Designing a minibinder against ubiquitin-related modifier 1

The target is ubiquitin-related modifier 1, a small ubiquitin-like protein, here from a fungus of the order Sordariales. The site lies across strands bearing leucine and valine side chains, bordered by acidic residues on one side and loops containing glycine on others.

Target sequence: MAPEPETMPISVDFLGGLDTLFSNKTSHTISLPLLNPSDSSPANVGFLISYLVKHHLKHPRTEFFVQDDGHLTPGILVLINEADWELEGEEECELKAGDKVVFVSTMHGG

Starting binder, 67 residues: HSNFRRSKEWQKQKRIILELIQNPDLDDDEFEERMEEFIEELDLDDEDILENFYDILYEVYEWKRSR

A model of the two together, with the target as the first chain:
């Protein structure tokens, strides 16, 4: 078995009710692999989302965070170091150690 | 594109939340004043939806202050 991949700390906060999907905890420090294992590319926000779904999302109502195709459910705002991810490249934005990512759901209570 | 009305409401909600997070000088008095303005701007007729958005805004404000 190959050694465990090298990781970096990413700060992730969940607001707008999303914390209930992630162990009822608003603030997390995620040990994120430096490389996406599927293609060896540098970890980006899209990889972080898939990583969160696989390893940290423990609630049966997964549709509140991601759609069946793995993209974020509409109405979730993403900030990377306090900047709207639309300005940073969305899923393709590369992450570095110590980056701060915030997810805010606006679809709460609908 | 998809539903134009839904996209328009999403853009309003997103802008409001971004304003709270990105404003370095926001204090309690200014937050309360801005909340009144946000409600008028949203033009929502469903009080349950509006009330839930209020809860989100207070959560974001408290989170920002706790950082």

The binder meets this site with its first and third helices. All structures and binding outcomes here are predictions from computer models, not measurements. Each round makes substitutions in the best design so far and is compared with it.

Round 1. The substitution is Ile21Pro, and the predicted effect is weaker binding. Ile21, in the binder's first helix, rests against target Leu79, whereas proline makes no lasting contact. The hydrogen bond from neighboring Gln22 to the backbone of target Glu82 also disappears. Proline lacks a backbone NH, so it probably disturbs the helix as well.

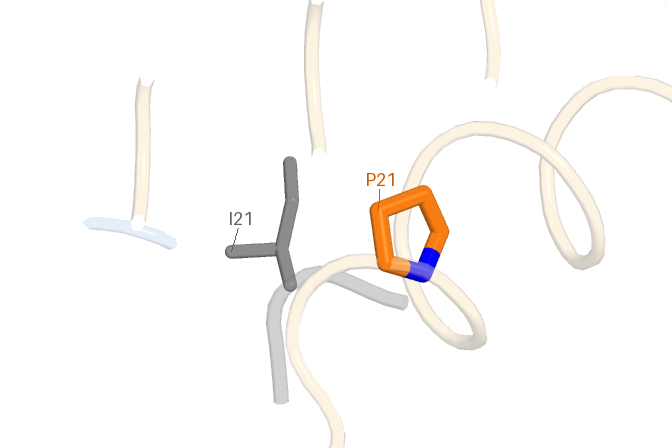
Ile21Pro, with the old binder laid onto the new pose and no target residue near enough to draw; close-ups show old side chains in gray, new ones in orange and target residues in blue. Here and below, any dashes link polar atoms that lie close in one sampled model; some don't hold up in repeat predictions, and the text doesn't count them.

Round 2. For Gln13Met/Tyr54Lys, predicted affinity improves. Gln13, in the first helix, only grazes target Thr106, and methionine holds no steady contact in this model. Position 54, in the third helix, stays off the target either way. The contacts do not explain the gain, and neither substitution can be credited alone. Both are carried forward.

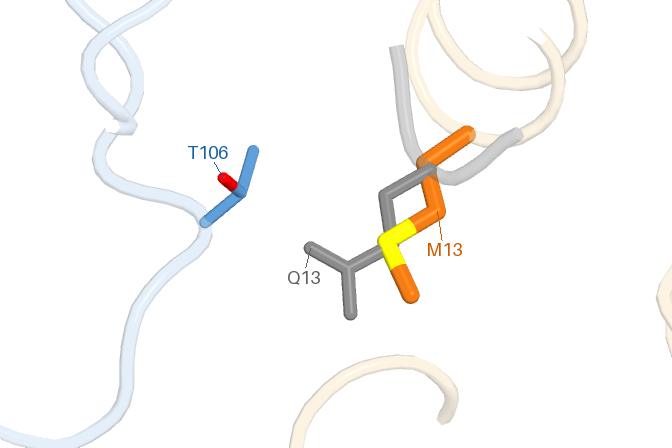
Gln13Met beside target Thr106.

Round 3. Trp10Phe/Glu59Asn should bind more tightly than the best design so far. In the first helix, phenylalanine covers target Gly75, Leu77 and Thr106, as tryptophan does. In the third, asparagine keeps glutamate's hydrogen bond to the target's Gly16 backbone, gives up contact with Leu15, and removes a negative charge near Asp19. Relief of that repulsion may outweigh some packing lost elsewhere, though the substitutions are not tested separately. Both are kept.

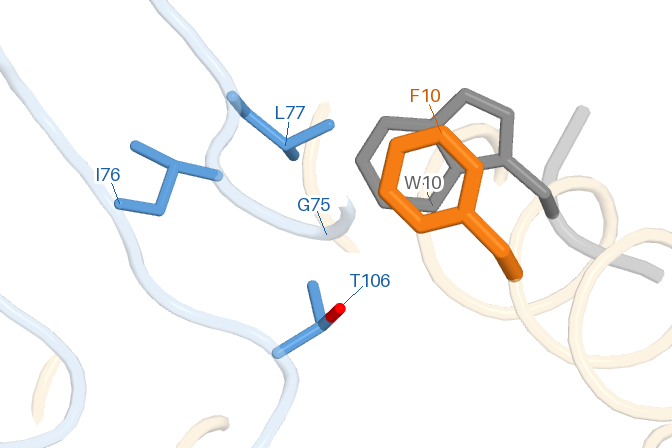
Trp10Phe with target Gly75, Ile76, Leu77 and Thr106.

Round 4. Next is Lys14Gln, which is predicted to bind less well. Lys14, in the first helix, lays its hydrocarbon stem on target Leu77 and forms salt bridges with Asp84 and Glu86. Glutamine keeps the packing but has no charge to offer those acids, the likely cause of the loss. The binder also shifts, and its Phe10 leaves target Gly75 and Leu77.

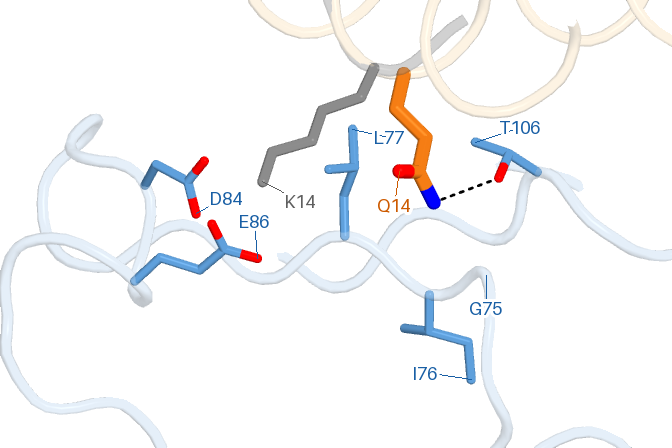
Lys14Gln with target residues including Leu77, Asp84 and Glu86.

Round 5. With Arg6Val in place, modeled binding is about the same. Arg6, early in the first helix, just brushes target Met107, and valine loses that touch. The contact appears to be worth little here. A tie does not replace the best design so far, so arginine stays.

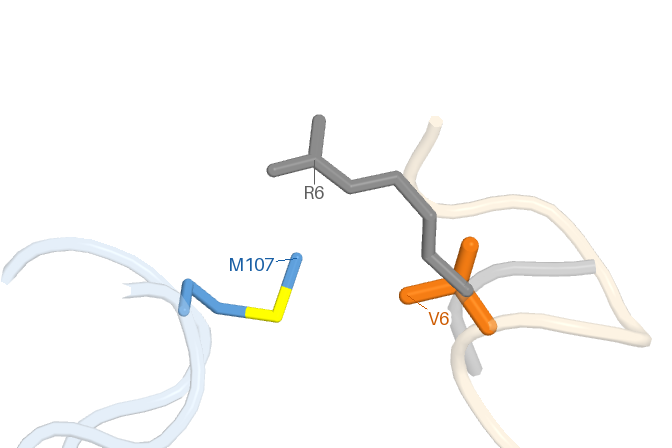
Arg6Val near target Met107.

Round 6. The substitutions are Arg6Tyr/Trp63Phe, and the prediction is a less stable complex. Tyr6 makes no steady contact. Phe63, in the third helix, still lies against target Asp13, Leu15 and Val102, but lacks the ring NH through which tryptophan hydrogen-bonds to Asp13. Since position 6 tolerates valine, the missing bond is the likelier cause.

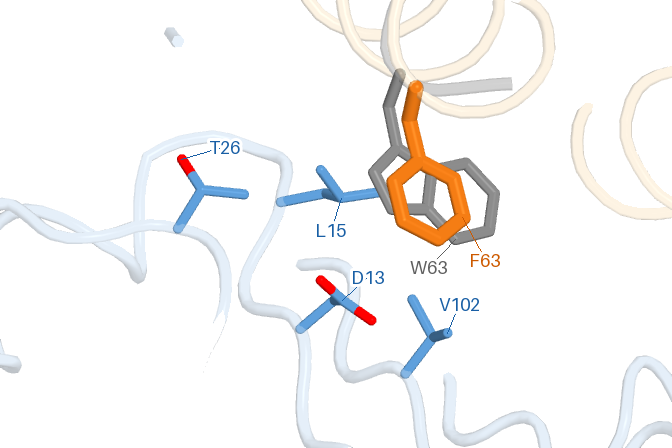
Trp63Phe with target Asp13, Leu15, Thr26 and Val102.

Round 7. For Met13Tyr, computed affinity holds steady. Methionine rests on target Thr106 in the current model, and tyrosine does likewise. The larger ring seems to fit without adding anything useful, so Met13 remains.

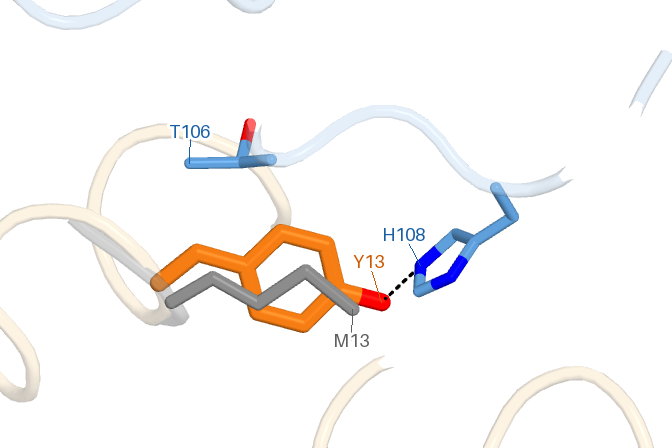
Met13Tyr with target Thr106 and His108.

Round 8. Ile17Ala should bind far more weakly. Ile17, in the first helix, packs against target Leu77 and Val104, while alanine scarcely reaches Leu77. Cutting the side chain back to a methyl group probably leaves a gap over this hydrophobic patch.

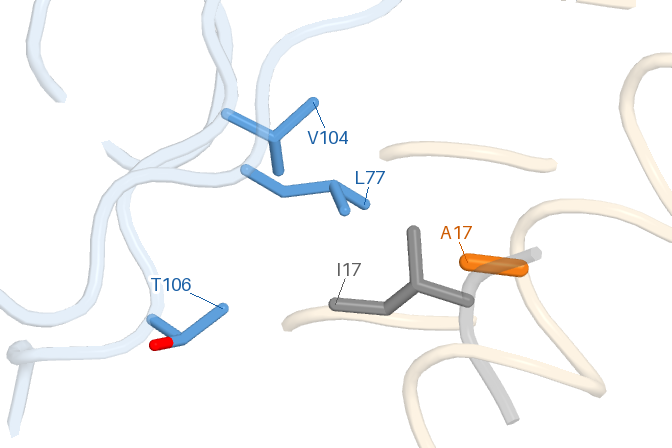
Ile17Ala with target Leu77, Val104 and Thr106.

Round 9. Now comes Asn59Tyr, for which predicted binding is much worse. Tyrosine lies against target Leu15 but forfeits the hydrogen bond to the Gly16 backbone. The binder shifts, and its Trp63 loses packing against target Asp13 and Leu15. A bulky ring here apparently displaces more valuable contacts than it makes.

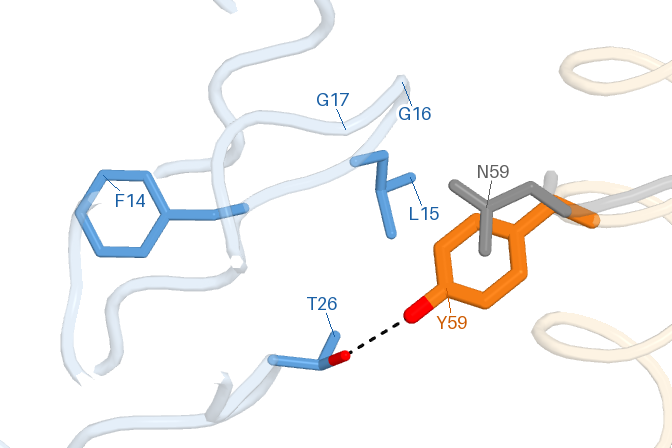
Asn59Tyr with target residues including Leu15, Gly16 and Gly17.

Round 10. With Arg6Lys/Asn59Gln, binding is expected to weaken. Lysine loses the faint touch on target Met107, while glutamine preserves the hydrogen bond to the Gly16 backbone. These contacts leave the decline largely unexplained. The longer amide may fit less comfortably, but the pairing prevents a firm conclusion.

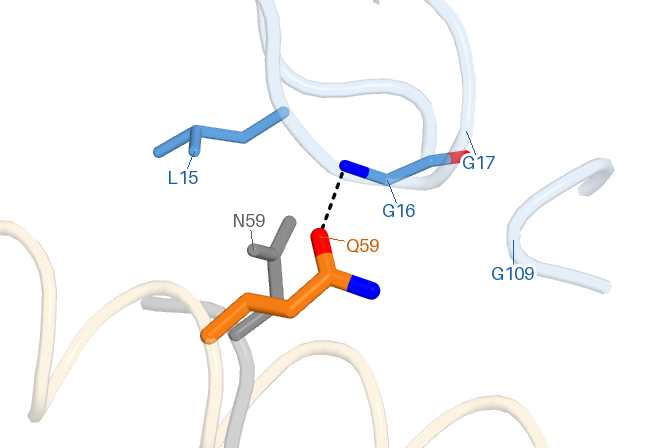
Asn59Gln with target Leu15, Gly16, Gly17 and Gly109.

Round 11. The substitution is Glu36Pro, and the predicted effect is stronger binding. Position 36 is in the binder's second helix, and neither residue holds a contact with the target. Proline might alter the binder's shape, or losing a negative charge might help near an acidic target, but the contacts offer no explanation. Pro36 is carried forward.

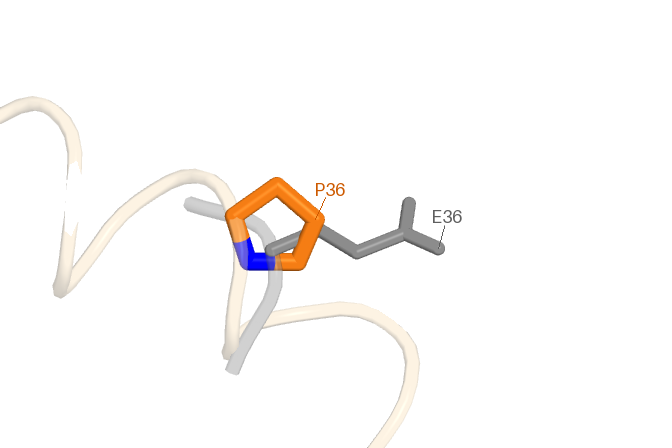
Glu36Pro, with no target residue near enough to draw.

Round 12. For Ile21Val/Asn52His, predicted affinity is about unchanged. Valine preserves the contact with target Leu79 and also meets Glu82. Histidine, in the third helix, sits against target His108 as asparagine does. Binder Lys64 gains a salt bridge to target Glu82, yet there is no net benefit, and the pair is not kept.

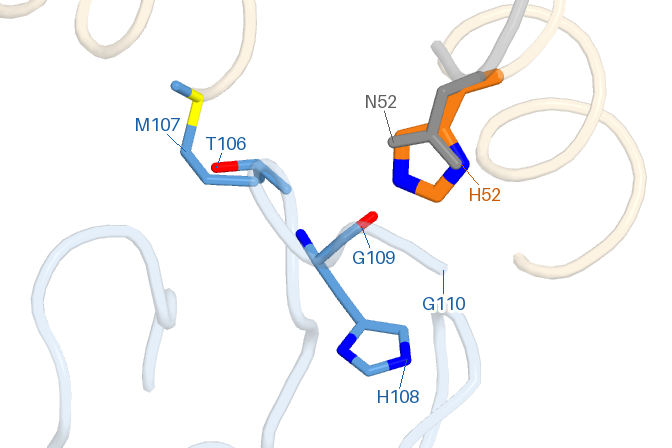
Asn52His beside target residues Thr106 through Gly110.

Round 13. Lys14Arg/Ile56Met should bind less tightly. Arginine retains lysine's packing and its salt bridges to target Asp84 and Glu86. In the third helix, Ile56 rests on target Thr106, whereas methionine meets Val104 instead. That exchange may be the cost, although arginine's different shape could also contribute.

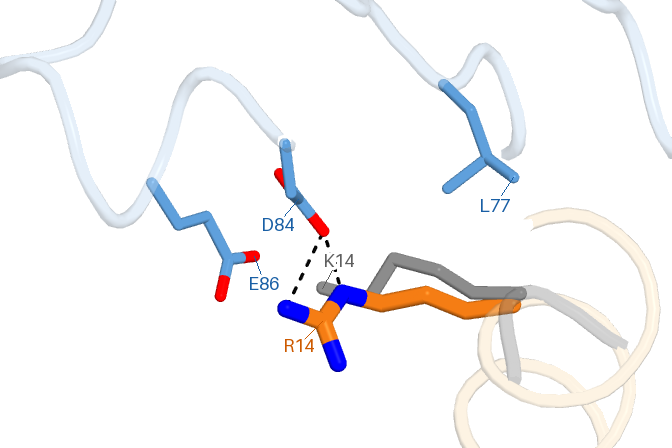
Lys14Arg with target Leu77, Asp84 and Glu86.

Round 14. Here the substitution is Phe10Asn, and it is predicted to bind worse. The phenyl ring spreads across target Gly75, Ile76, Leu77 and Thr106, while asparagine only skims Gly75, Thr106 and Met107. Glycine leaves an open surface that a flat ring can cover, and a small polar amide probably cannot do the same.

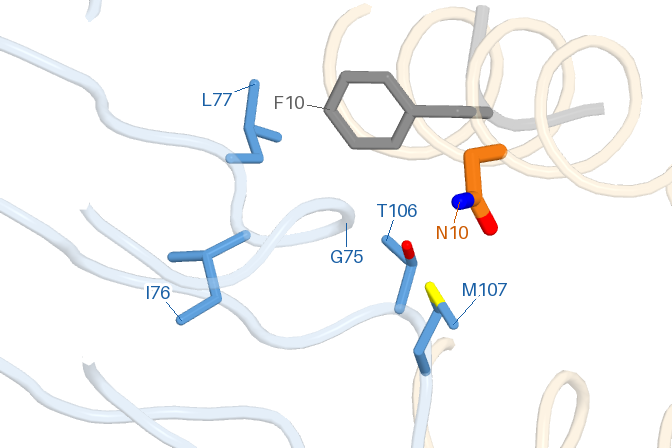
Phe10Asn with target Gly75, Ile76, Leu77, Thr106 and Met107.

Round 15. With Arg6Thr/Lys14Tyr, modeled binding is far weaker. Threonine drops the packing that Arg6 now makes against target Met107. Tyrosine still touches target Leu77 but cannot form the salt bridges to Asp84 and Glu86, and binder Phe10 loses target Thr106. Together with round 4, this points to the lost charge at position 14 as a likely contributor.

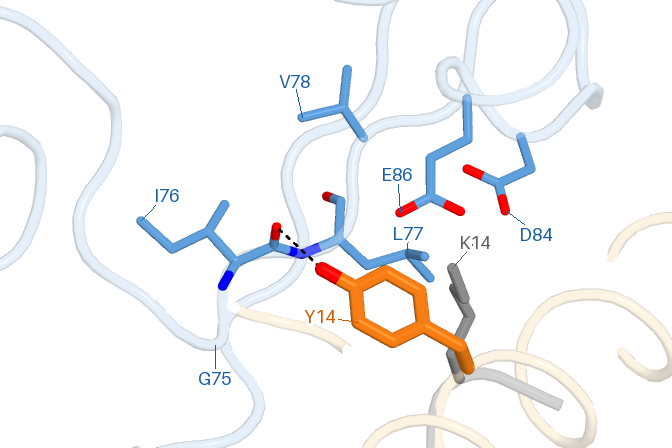
Lys14Tyr with target residues including Leu77, Asp84 and Glu86.

Round 16. The substitutions are Gln11Arg/Asn52Pro, and the prediction is no real change in binding. Gln11, in the first helix, hardly reaches target Glu86, while arginine forms a salt bridge with it. Proline maintains the contact with target His108. The new bridge may add little because binder Lys14 already pairs with that acid, or the two effects may cancel. Neither substitution is kept.

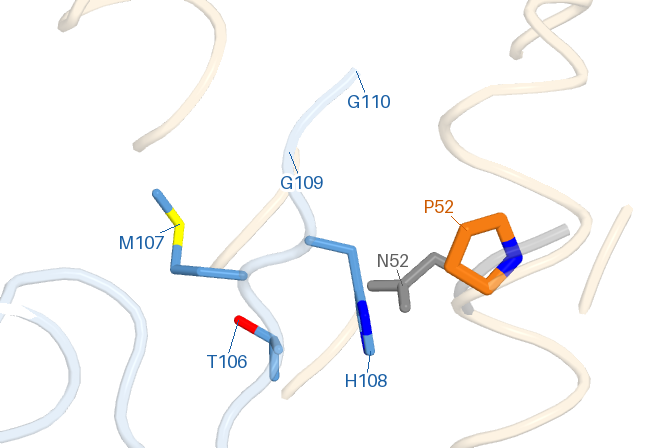
Asn52Pro beside target residues Thr106 through Gly110.

Round 17. For Leu18Glu/Ile21Thr, predicted affinity falls sharply. Both original side chains, in the first helix, cover target Leu79. Glutamate leaves it and hydrogen-bonds to the backbone of target Asp84, bringing its own negative charge close to that acid. Threonine still touches Leu79 but is more polar. Repulsion and poorer hydrophobic cover could both contribute.

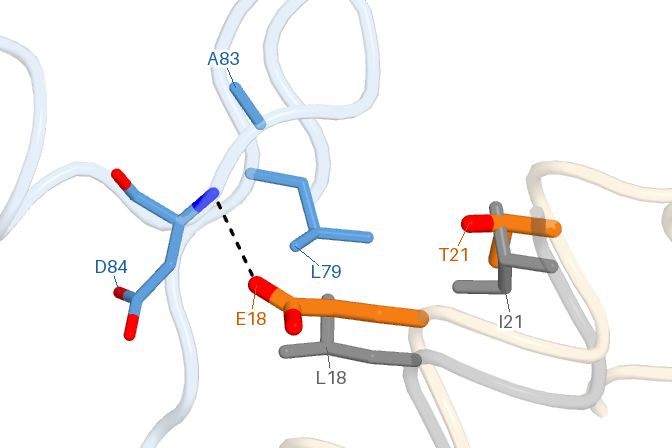
Leu18Glu/Ile21Thr with target Leu79, Ala83 and Asp84.

Round 18. Ile17Gln should bind much less tightly. Glutamine lies against target Thr106 instead of Leu77, and binder Phe10 loses Leu77 too, although binder Leu18 picks it up. Read alongside the alanine result, this suggests that position 17 needs both bulk and a nonpolar surface.

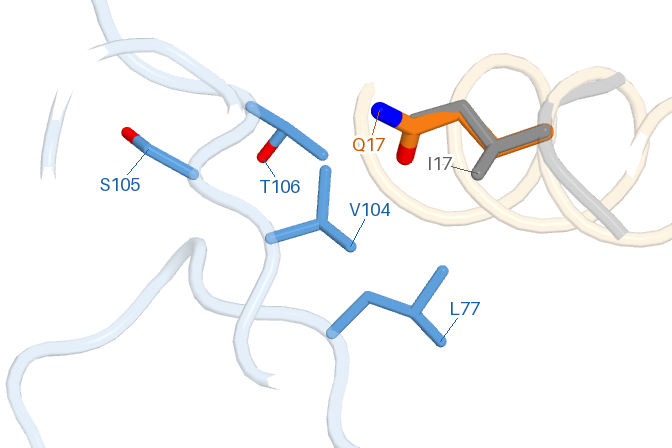
Ile17Gln with target Leu77, Val104, Ser105 and Thr106.

Round 19. The pair here is Ile17Thr/Trp63Lys, and its predicted binding is far worse. Threonine keeps contact with target Leu77, but with a smaller, more polar side chain. Lysine forms a salt bridge with target Asp13 and a hydrogen bond with Ser27, yet abandons the ring's packing on Leu15 and Val102. Binder Asn59 also loses its bond to target Gly16. The new polar contacts apparently cannot repay these losses, though each substitution's share is unknown.

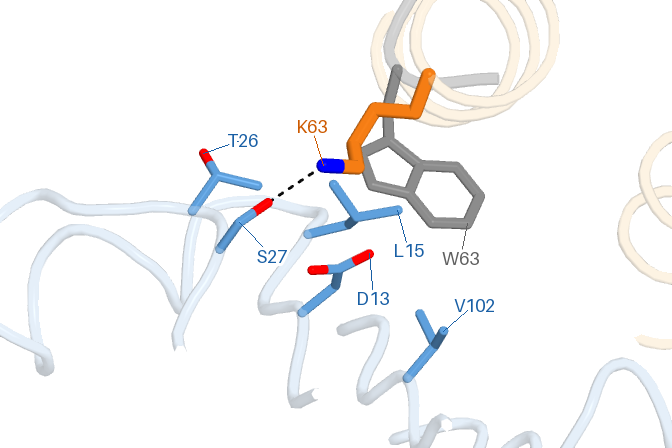
Trp63Lys with target Asp13, Leu15, Thr26, Ser27 and Val102.

The best design overall comes from round 11 and carries Trp10Phe/Gln13Met/Glu36Pro/Tyr54Lys/Glu59Asn. It is predicted to bind far better than the starting design, with a confidently modeled interface.

Final sequence: HSNFRRSKEFQKMKRIILELIQNPDLDDDEFEERMPEFIEELDLDDEDILENFKDILYNVYEWKRSR

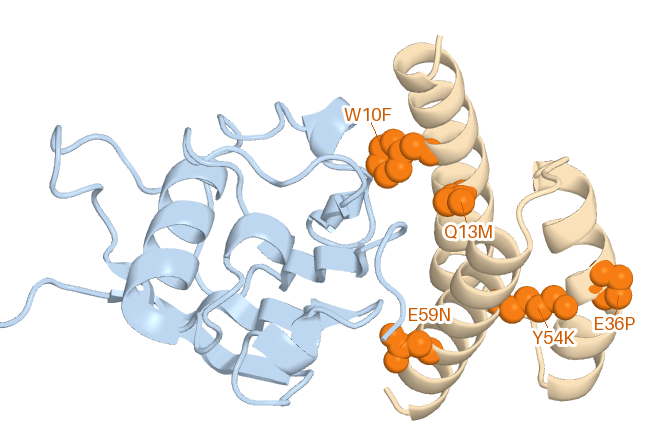
The whole final complex, with the target in pale blue, the binder in pale orange and side chains that differ from the start as orange spheres.

The predictions favor a binder whose first helix covers the target's Leu77 and Leu79 with nonpolar side chains: an aromatic ring at position 10, isoleucine at 17, leucine at 18 and isoleucine or perhaps valine at 21. Beside them, they favor a positive charge at 14, with lysine the best supported, to pair with target Asp84 and Glu86.

On the third helix, the models prefer asparagine at 59, bonded to the target's Gly16 backbone, and tryptophan at 63, which both covers target Leu15 and Val102 and bonds to Asp13. Paired substitutions give weaker support for isoleucine at 56. Positions 6, 13 and 52 appear more tolerant, and the benefit of Pro36 remains unexplained.

The predictions argue against small or polar residues at 10 and 17, an uncharged residue at 14, proline at 21 and a bulky ring at 59. They also suggest keeping binder acids away from target Asp19 and Asp84, and not trading hydrophobic packing for a new polar contact.